# Substitutions in a minibinder against an SCP2 domain protein

The target was an SCP2 domain-containing protein from a Thermoleophilaceae bacterium, possibly one domain of the full protein.

Target sequence: MNEGAASEAREAPAAPTAESGRRADQLMDVLENFLAAACQADERLARRLCVADTVWTTYLTDADQAFTIYLDRFPIEFRRDEDPSAEVKVYGSVADNIDAWTGRNFLGLAIANGTVTYEGPVRKVLRVVPMFRPLGRHGDFRTLVQRSSAS

Starting binder, a helical design of 67 residues: SEEFIKKIVKKLIKDAIKKLKEHGIDFDSDKPTKRQKTILLMFAVEELFAKIEDDDLRIELFKKLVR

Modelled complex:
Amino acid sequence: MNEGAASEAREAPAAPTAESGRRADQLMDVLENFLAAACQADERLARRLCVADTVWTTYLTDADQAFTIYLDRFPIEFRRDEDPSAEVKVYGSVADNIDAWTGRNFLGLAIANGTVTYEGPVRKVLRVVPMFRPLGRHGDFRTLVQRSSAS
Amino acid sequence: SEEFIKKIVKKLIKDAIKKLKEHGIDFDSDKPTKRQKTILLMFAVEELFAKIEDDDLRIELFKKLVR
Repeated sequence: MNEGAASEAREAPAAPTAESGRRADQLMDVLENFLAAACQADERLARRLCVADTVWTTYLTDADQAFTIYLDRFPIEFRRDEDPSAEVKVYGSVADNIDAWTGRNFLGLAIANGTVTYEGPVRKVLRVVPMFRPLGRHGDFRTLVQRSSAS
Repeated sequence: SEEFIKKIVKKLIKDAIKKLKEHGIDFDSDKPTKRQKTILLMFAVEELFAKIEDDDLRIELFKKLVR
């Protein structure tokens, strides 16, 4: 009776594997180091990221892991855990997240085809997306993010 | 002006619908849901900003388009 399109059911996540766990660790290492380096060495860049002014949790659904980025404060904080009170929550596989963070795919396209889902105000999601894309033009940071996707 | 911004947004949404169709995703309807509109806007904004190389210009344009 209550079946089908009225319920936006998410695809069941793949079971965690050693490989997805390793790749999740690599993604989180790159992101955490990138944010720490920005806060330590390039305060102007770090404060531009804080324009997003939100708390963002990503659930890596095929690794049963999560991370949270606190863009509502300086210095930016990174936690390898969910924050249930995060204003923005994004759900996707490790591979889909690597593609989005490295710029190999559009996050909006992944959401449109249902491989990534989100919760939260759209204006906050829109604030984060453009703030992180310019970072790919910084050589040291670009290399760190891209190396994560190559493994 | 508000009218100019609205025209830009309409064009961005139209282009986003067309691009999603090329990927097998049909959001082209007379009455899209709120969720479909949100996804279209998100993708359209992301695609636009991927084309802007100047960080300062991107941020200033973003501030005007998303409040």

The site was mostly helical, spanning roughly target N105 to R137 and mixing hydrophobic side chains with arginines. All structures and outcomes here were computed, and none was confirmed by experiment. Each step began from the working design, meaning the best one so far.

## Step 1: E47→P/E53→D

Built from the starting design, E47→P/E53→D was predicted to be the weaker binder. Binder E47 had rested against target F106, while loop residue E53 had no stable contact. The variant could not be placed reliably. Proline lacks a backbone NH and may have disrupted helix 2, though it was not tested alone.

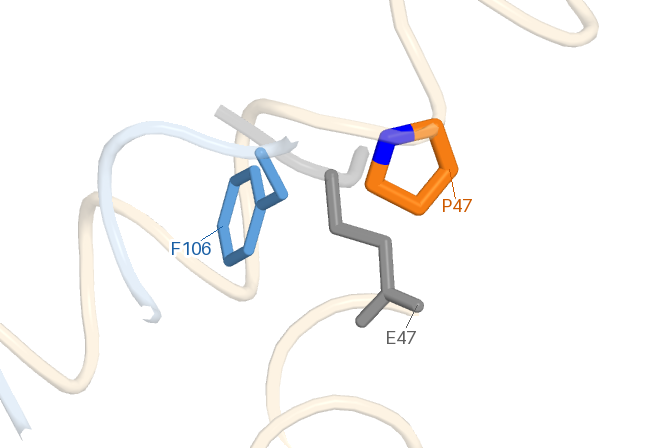
E47→P near target F106, with the old side chain gray, the new one orange and target residues blue. Here and below, any dashes link polar atoms that lie close in one sampled model; the text goes by what most predictions agree on, which may be fewer bonds.

## Step 2: R35→K/E46→D

With R35→K/E46→D, predicted binding went down. In binder helix 2, R35 only grazed target Y118, but E46 hydrogen-bonded to the backbone of target L107 and G108 and formed a salt bridge with R133. The shorter aspartate might not reach all those partners, but no dependable binding geometry emerged to check.

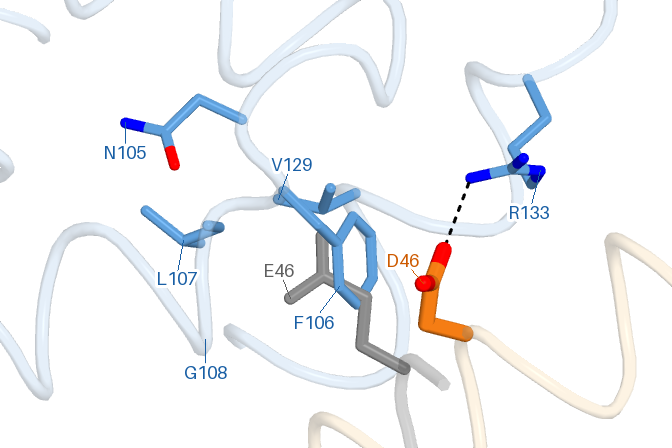
E46→D beside target F106, L107, G108 and R133.

## Step 3: D55→W/F62→Y

D55→W/F62→Y roughly matched the working design in predicted binding and was not kept. In helix 3, W55 traded a salt bridge with target R48 for packing against target L45, R48, M131 and L135. Y62 added hydrogen bonds to target R127 and the R123 backbone. These extra contacts did not explain the flat result.

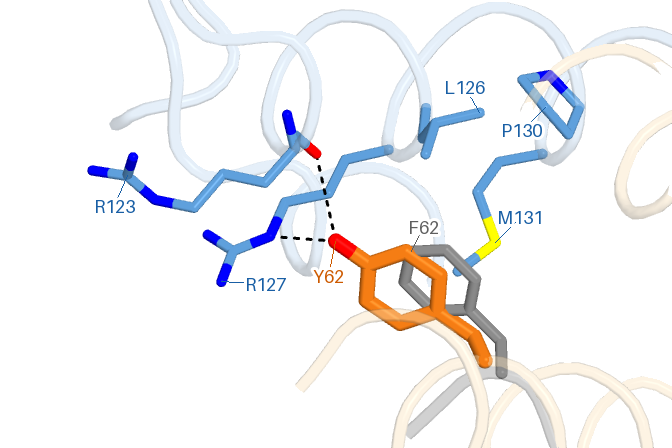
F62→Y among target R123, L126, R127, P130 and M131.

## Step 4: M42→I/R67→F

The M42→I/R67→F variant was modelled as a far stronger binder and became the working design. In helix 2, I42 kept target Y118, V125 and L126 as neighbours and exchanged I111 for V122. Terminal R67 had only brushed target R123, whereas F67 lay against target V51 and R127. The stiffer, branched isoleucine may have suited its hydrophobic patch, or the ring may have anchored the tail; neither was isolated.

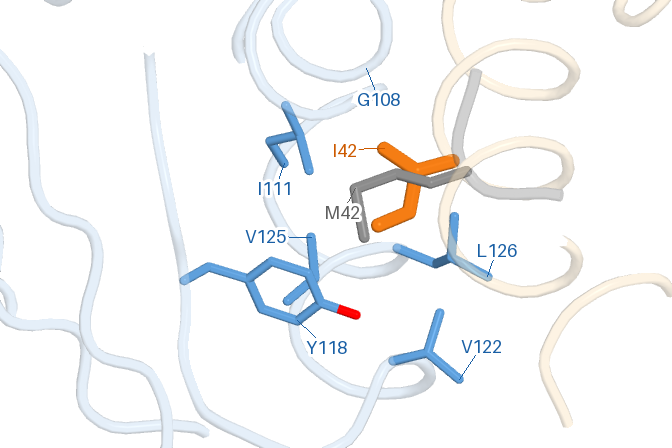
M42→I among target I111, Y118, V122, V125 and L126.

## Step 5: E46→D/D56→E

E46→D/D56→E sent predicted binding sharply downward, leaving the binder's placement uncertain. D56 in helix 3 had formed a salt bridge with target R48. Both substitutions preserved charge, which suggested that length mattered, perhaps again in the reach from binder position 46 to the target backbone.

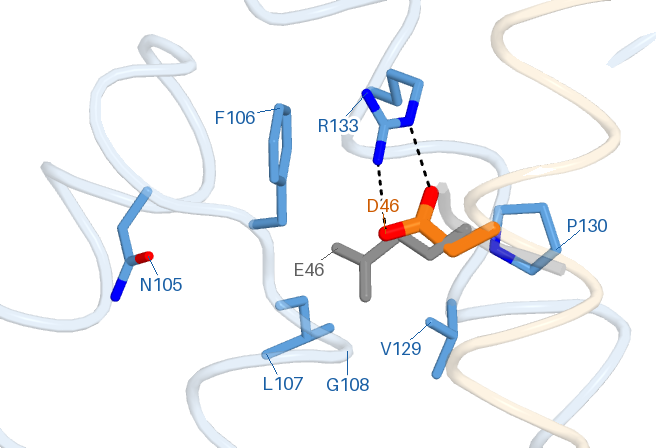
E46→D with target F106, L107, G108, V129 and R133.

## Step 6: R58→T/V66→H

Against R58→T/V66→H, the working design remained the better predicted binder. In helix 3, R58 had touched target P134 and V66 target L126, and neither replacement held a stable contact. Binder F67 also shifted from target V51 and R127 to L126. Threonine may have been too short, or histidine too polar beside leucine.

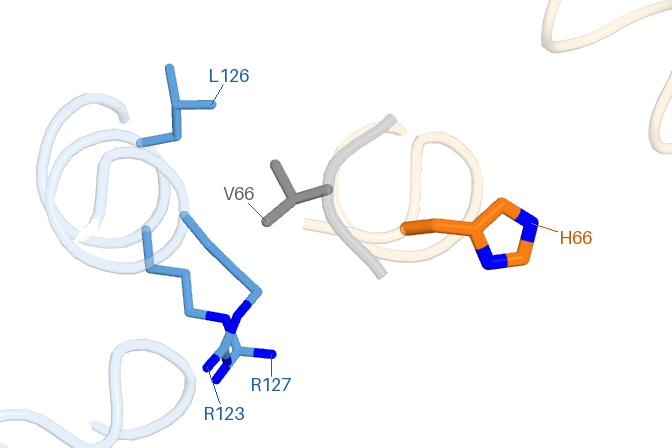
V66→H near target R123, L126 and R127.

## Step 7: F49→H/F62→Y

The F49→H/F62→Y variant was computed to bind far more weakly and had no trustworthy bound position. F49 in helix 2 and F62 in helix 3 had both met target P130, and proline rings pair well with aromatic faces. Since F62→Y had been tolerated in step 3, the more polar histidine was the likelier cause, although the background differed.

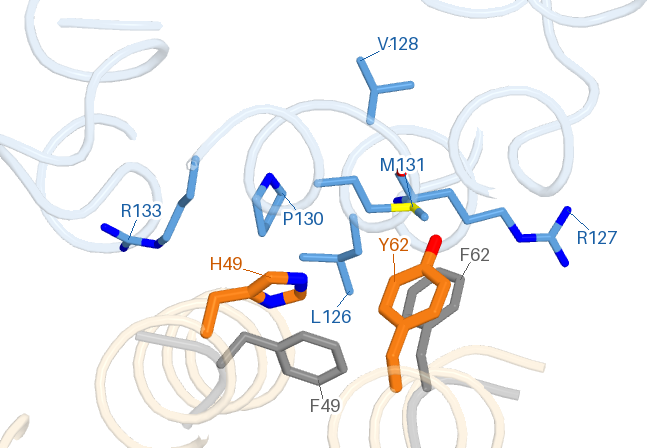
F49→H/F62→Y around target L126, R127 and P130.

## Step 8: F49→Q/R58→K

For F49→Q/R58→K, predicted binding fell steeply. The original residues had contacted target P130 and P134 respectively, and the new complex was too uncertain to read. Lysine preserved the charge, so suspicion again fell on a polar side chain at binder position 49.

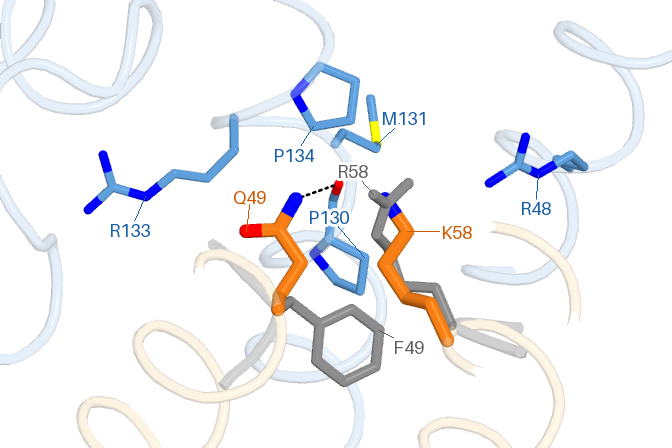
F49→Q/R58→K near target P130, R133 and P134.

## Step 9: H23→N/T38→D

H23→N/T38→D outperformed the working design in predicted binding and replaced it. N23 in helix 1 still touched target L109, and D38 in helix 2 still touched target V122, so the contacts did not explain the gain. Aspartate might have complemented the arginine-rich site, but that was conjecture.

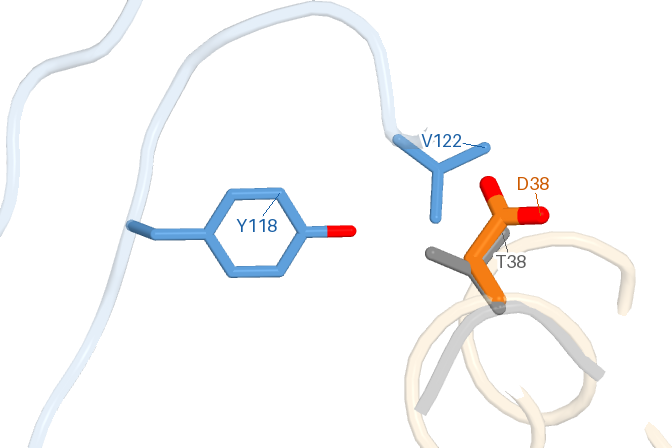
T38→D beside target Y118 and V122.

## Step 10: E47→I/F49→M

The E47→I/F49→M variant was predicted to bind neither more nor less strongly and was set aside. I47 retained target F106 and M49 retained target P130. Elsewhere, binder F62 moved from target V51 to L126 and P130, while binder E46 lost its packing with target R133. A hydrophobic side chain without a ring apparently sufficed at 49 in this pairing.

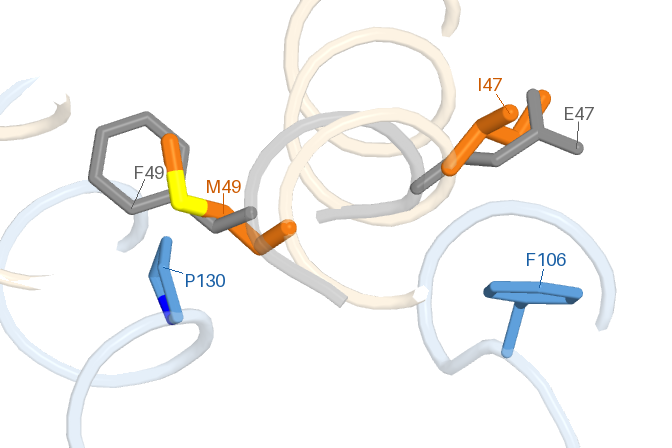
E47→I/F49→M with target F106 and P130.

## Step 11: I25→H/F43→V

With I25→H/F43→V, predicted binding rose, and both were carried forward. In the binder loop, H25 stayed against target A112 and turned a packing contact with N113 into a hydrogen bond. In helix 2, V43 kept target F106 and G108 but released L109.

Binder K19 and L20 then reached target L109, with K19 also meeting F106, while binder L20 and F27 left target A112. The smaller valine may have made room for helix 1, though the new hydrogen bond could equally have helped.

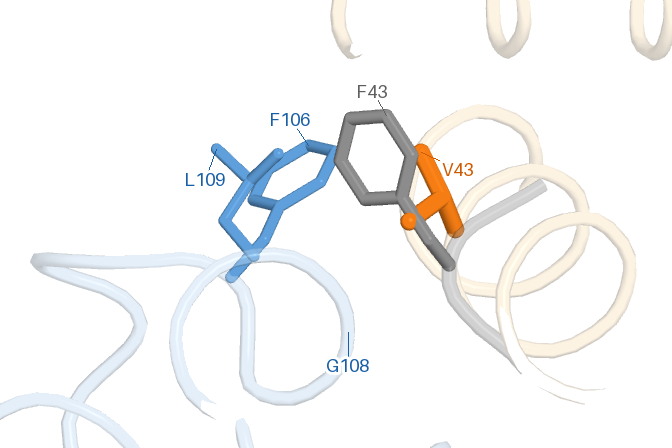
F43→V beside target F106, G108 and L109.

## Step 12: D55→E/V66→I

D55→E/V66→I was about level with the working design in modelled binding and was not adopted. Binder D55 had no stable contact by then, and the longer glutamate formed a salt bridge with target R48. I66 only skimmed target L126, where valine had packed. The effects may have cancelled, or both been small.

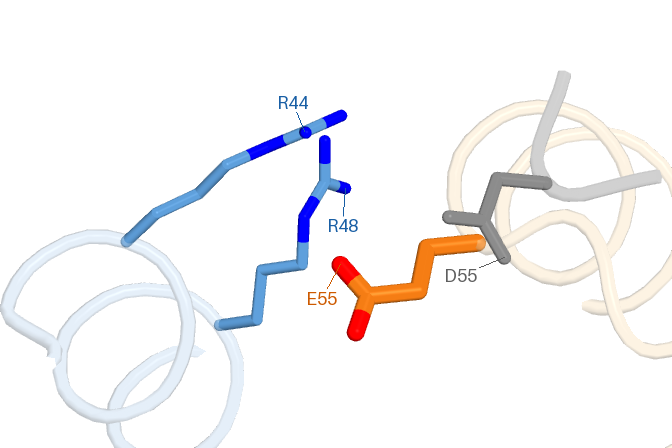
D55→E near target R44 and R48.

## Step 13: H25→Y/E46→R

The H25→Y/E46→R variant was a much weaker binder in the prediction. Y25 still touched target A112 and N113 but lost the hydrogen bond. R46 kept only target F106, giving up the backbone bonds to L107 and G108. Arginine's side chain cannot accept hydrogen bonds as a carboxylate does, and nearby target R133 may have repelled it.

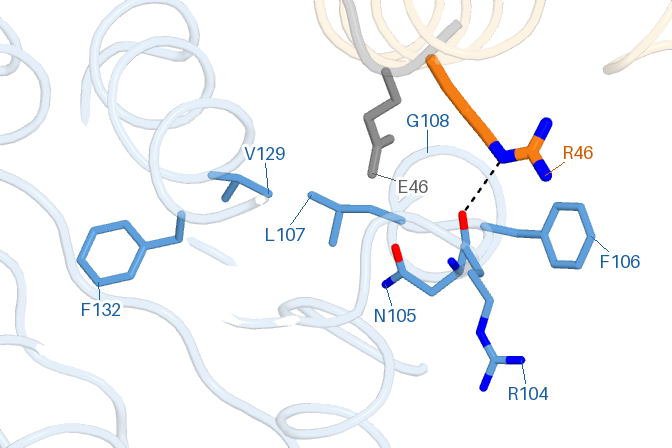
E46→R among target R104, F106, L107 and G108.

## Step 14: E2→L/F49→M

E2→L/F49→M moved predicted binding downward. Position 2 in helix 1 had no lasting target contact either way, and M49 still met target P130, so the contacts offered no clear cause. Given step 10, either the leucine was costly or methionine's effect depended on its surroundings.

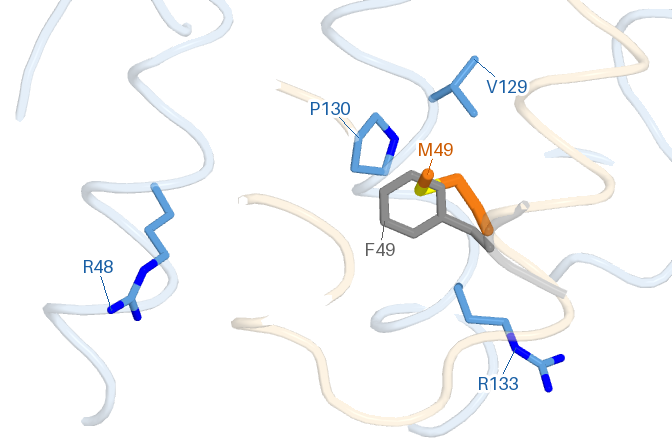
F49→M near target V129, P130 and R133.

## Step 15: E46→D/V66→T

Compared with E46→D/V66→T, the working design was expected to bind far better. D46 kept the backbone bond to target L107 and gained a salt bridge with R133, but lost the bond to G108. The more polar T66 left target L126 and only grazed R127. This fitted the idea that glutamate's reach mattered beyond its charge, though threonine may have shared the blame.

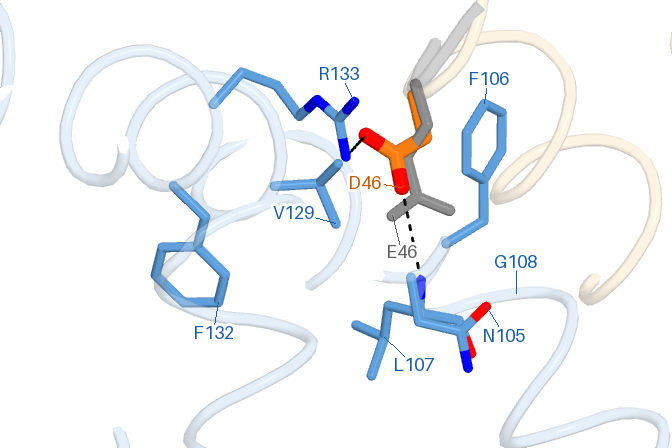
E46→D among target F106, L107, G108 and R133.

## Step 16: D38→G/I39→L

The D38→G/I39→L variant was computed to be the weaker binder. In helix 2, G38 nearly lost target V122, while L39 retained target I111 and A112. Binder R35 lost its hydrogen bond to the target I111 backbone, and binder V45 left target L126. Glycine may have loosened the helix, or leucine's different branching may have shifted it.

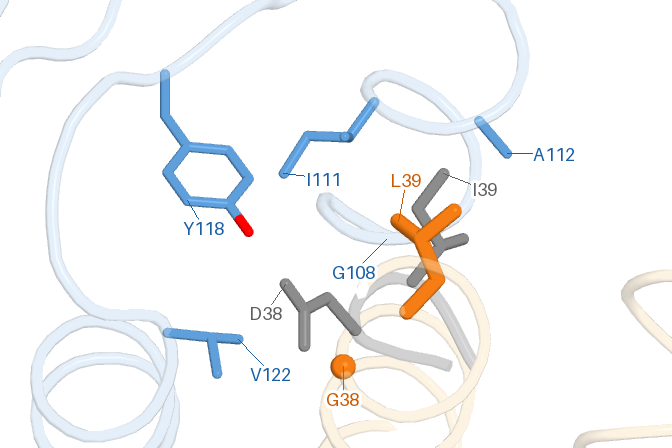
D38→G/I39→L near target I111, A112 and V122.

## The resulting design

The best design came from step 11 and carried H23→N/I25→H/T38→D/M42→I/F43→V/R67→F. It was predicted to bind far better than the start, with a confidently modelled interface.

Final sequence: SEEFIKKIVKKLIKDAIKKLKENGHDFDSDKPTKRQKDILLIVAVEELFAKIEDDDLRIELFKKLVF

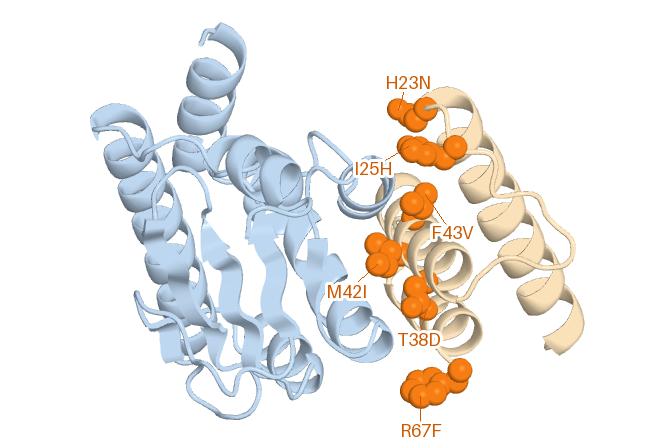
The whole final complex, with the target pale blue, the binder pale orange and substituted side chains as orange spheres.

## What this target wants

The predictions favored an interface carried by binder helix 2, with glutamate at 46 reaching the backbone of target L107 and G108. Around it sat branched hydrophobic side chains: I39 against target I111 and A112, I42 against target Y118, V122, V125 and L126, and V43 against target F106. Phenylalanine at 49 covered target P130, while binder F62 and V66 met target L126.

At the edges, the favored design had histidine at 25 bonding to target N113, along with binder N23, D38 and F67, although F67 had no stable contact in the final model. Substitutions always came in pairs, so individual preferences remained inferences.

The predictions argued against shortening E46 or reversing its charge, polar residues at 49 or 66, and proline or glycine within helix 2. Variants that added contacts around target R48 brought no net predicted gain.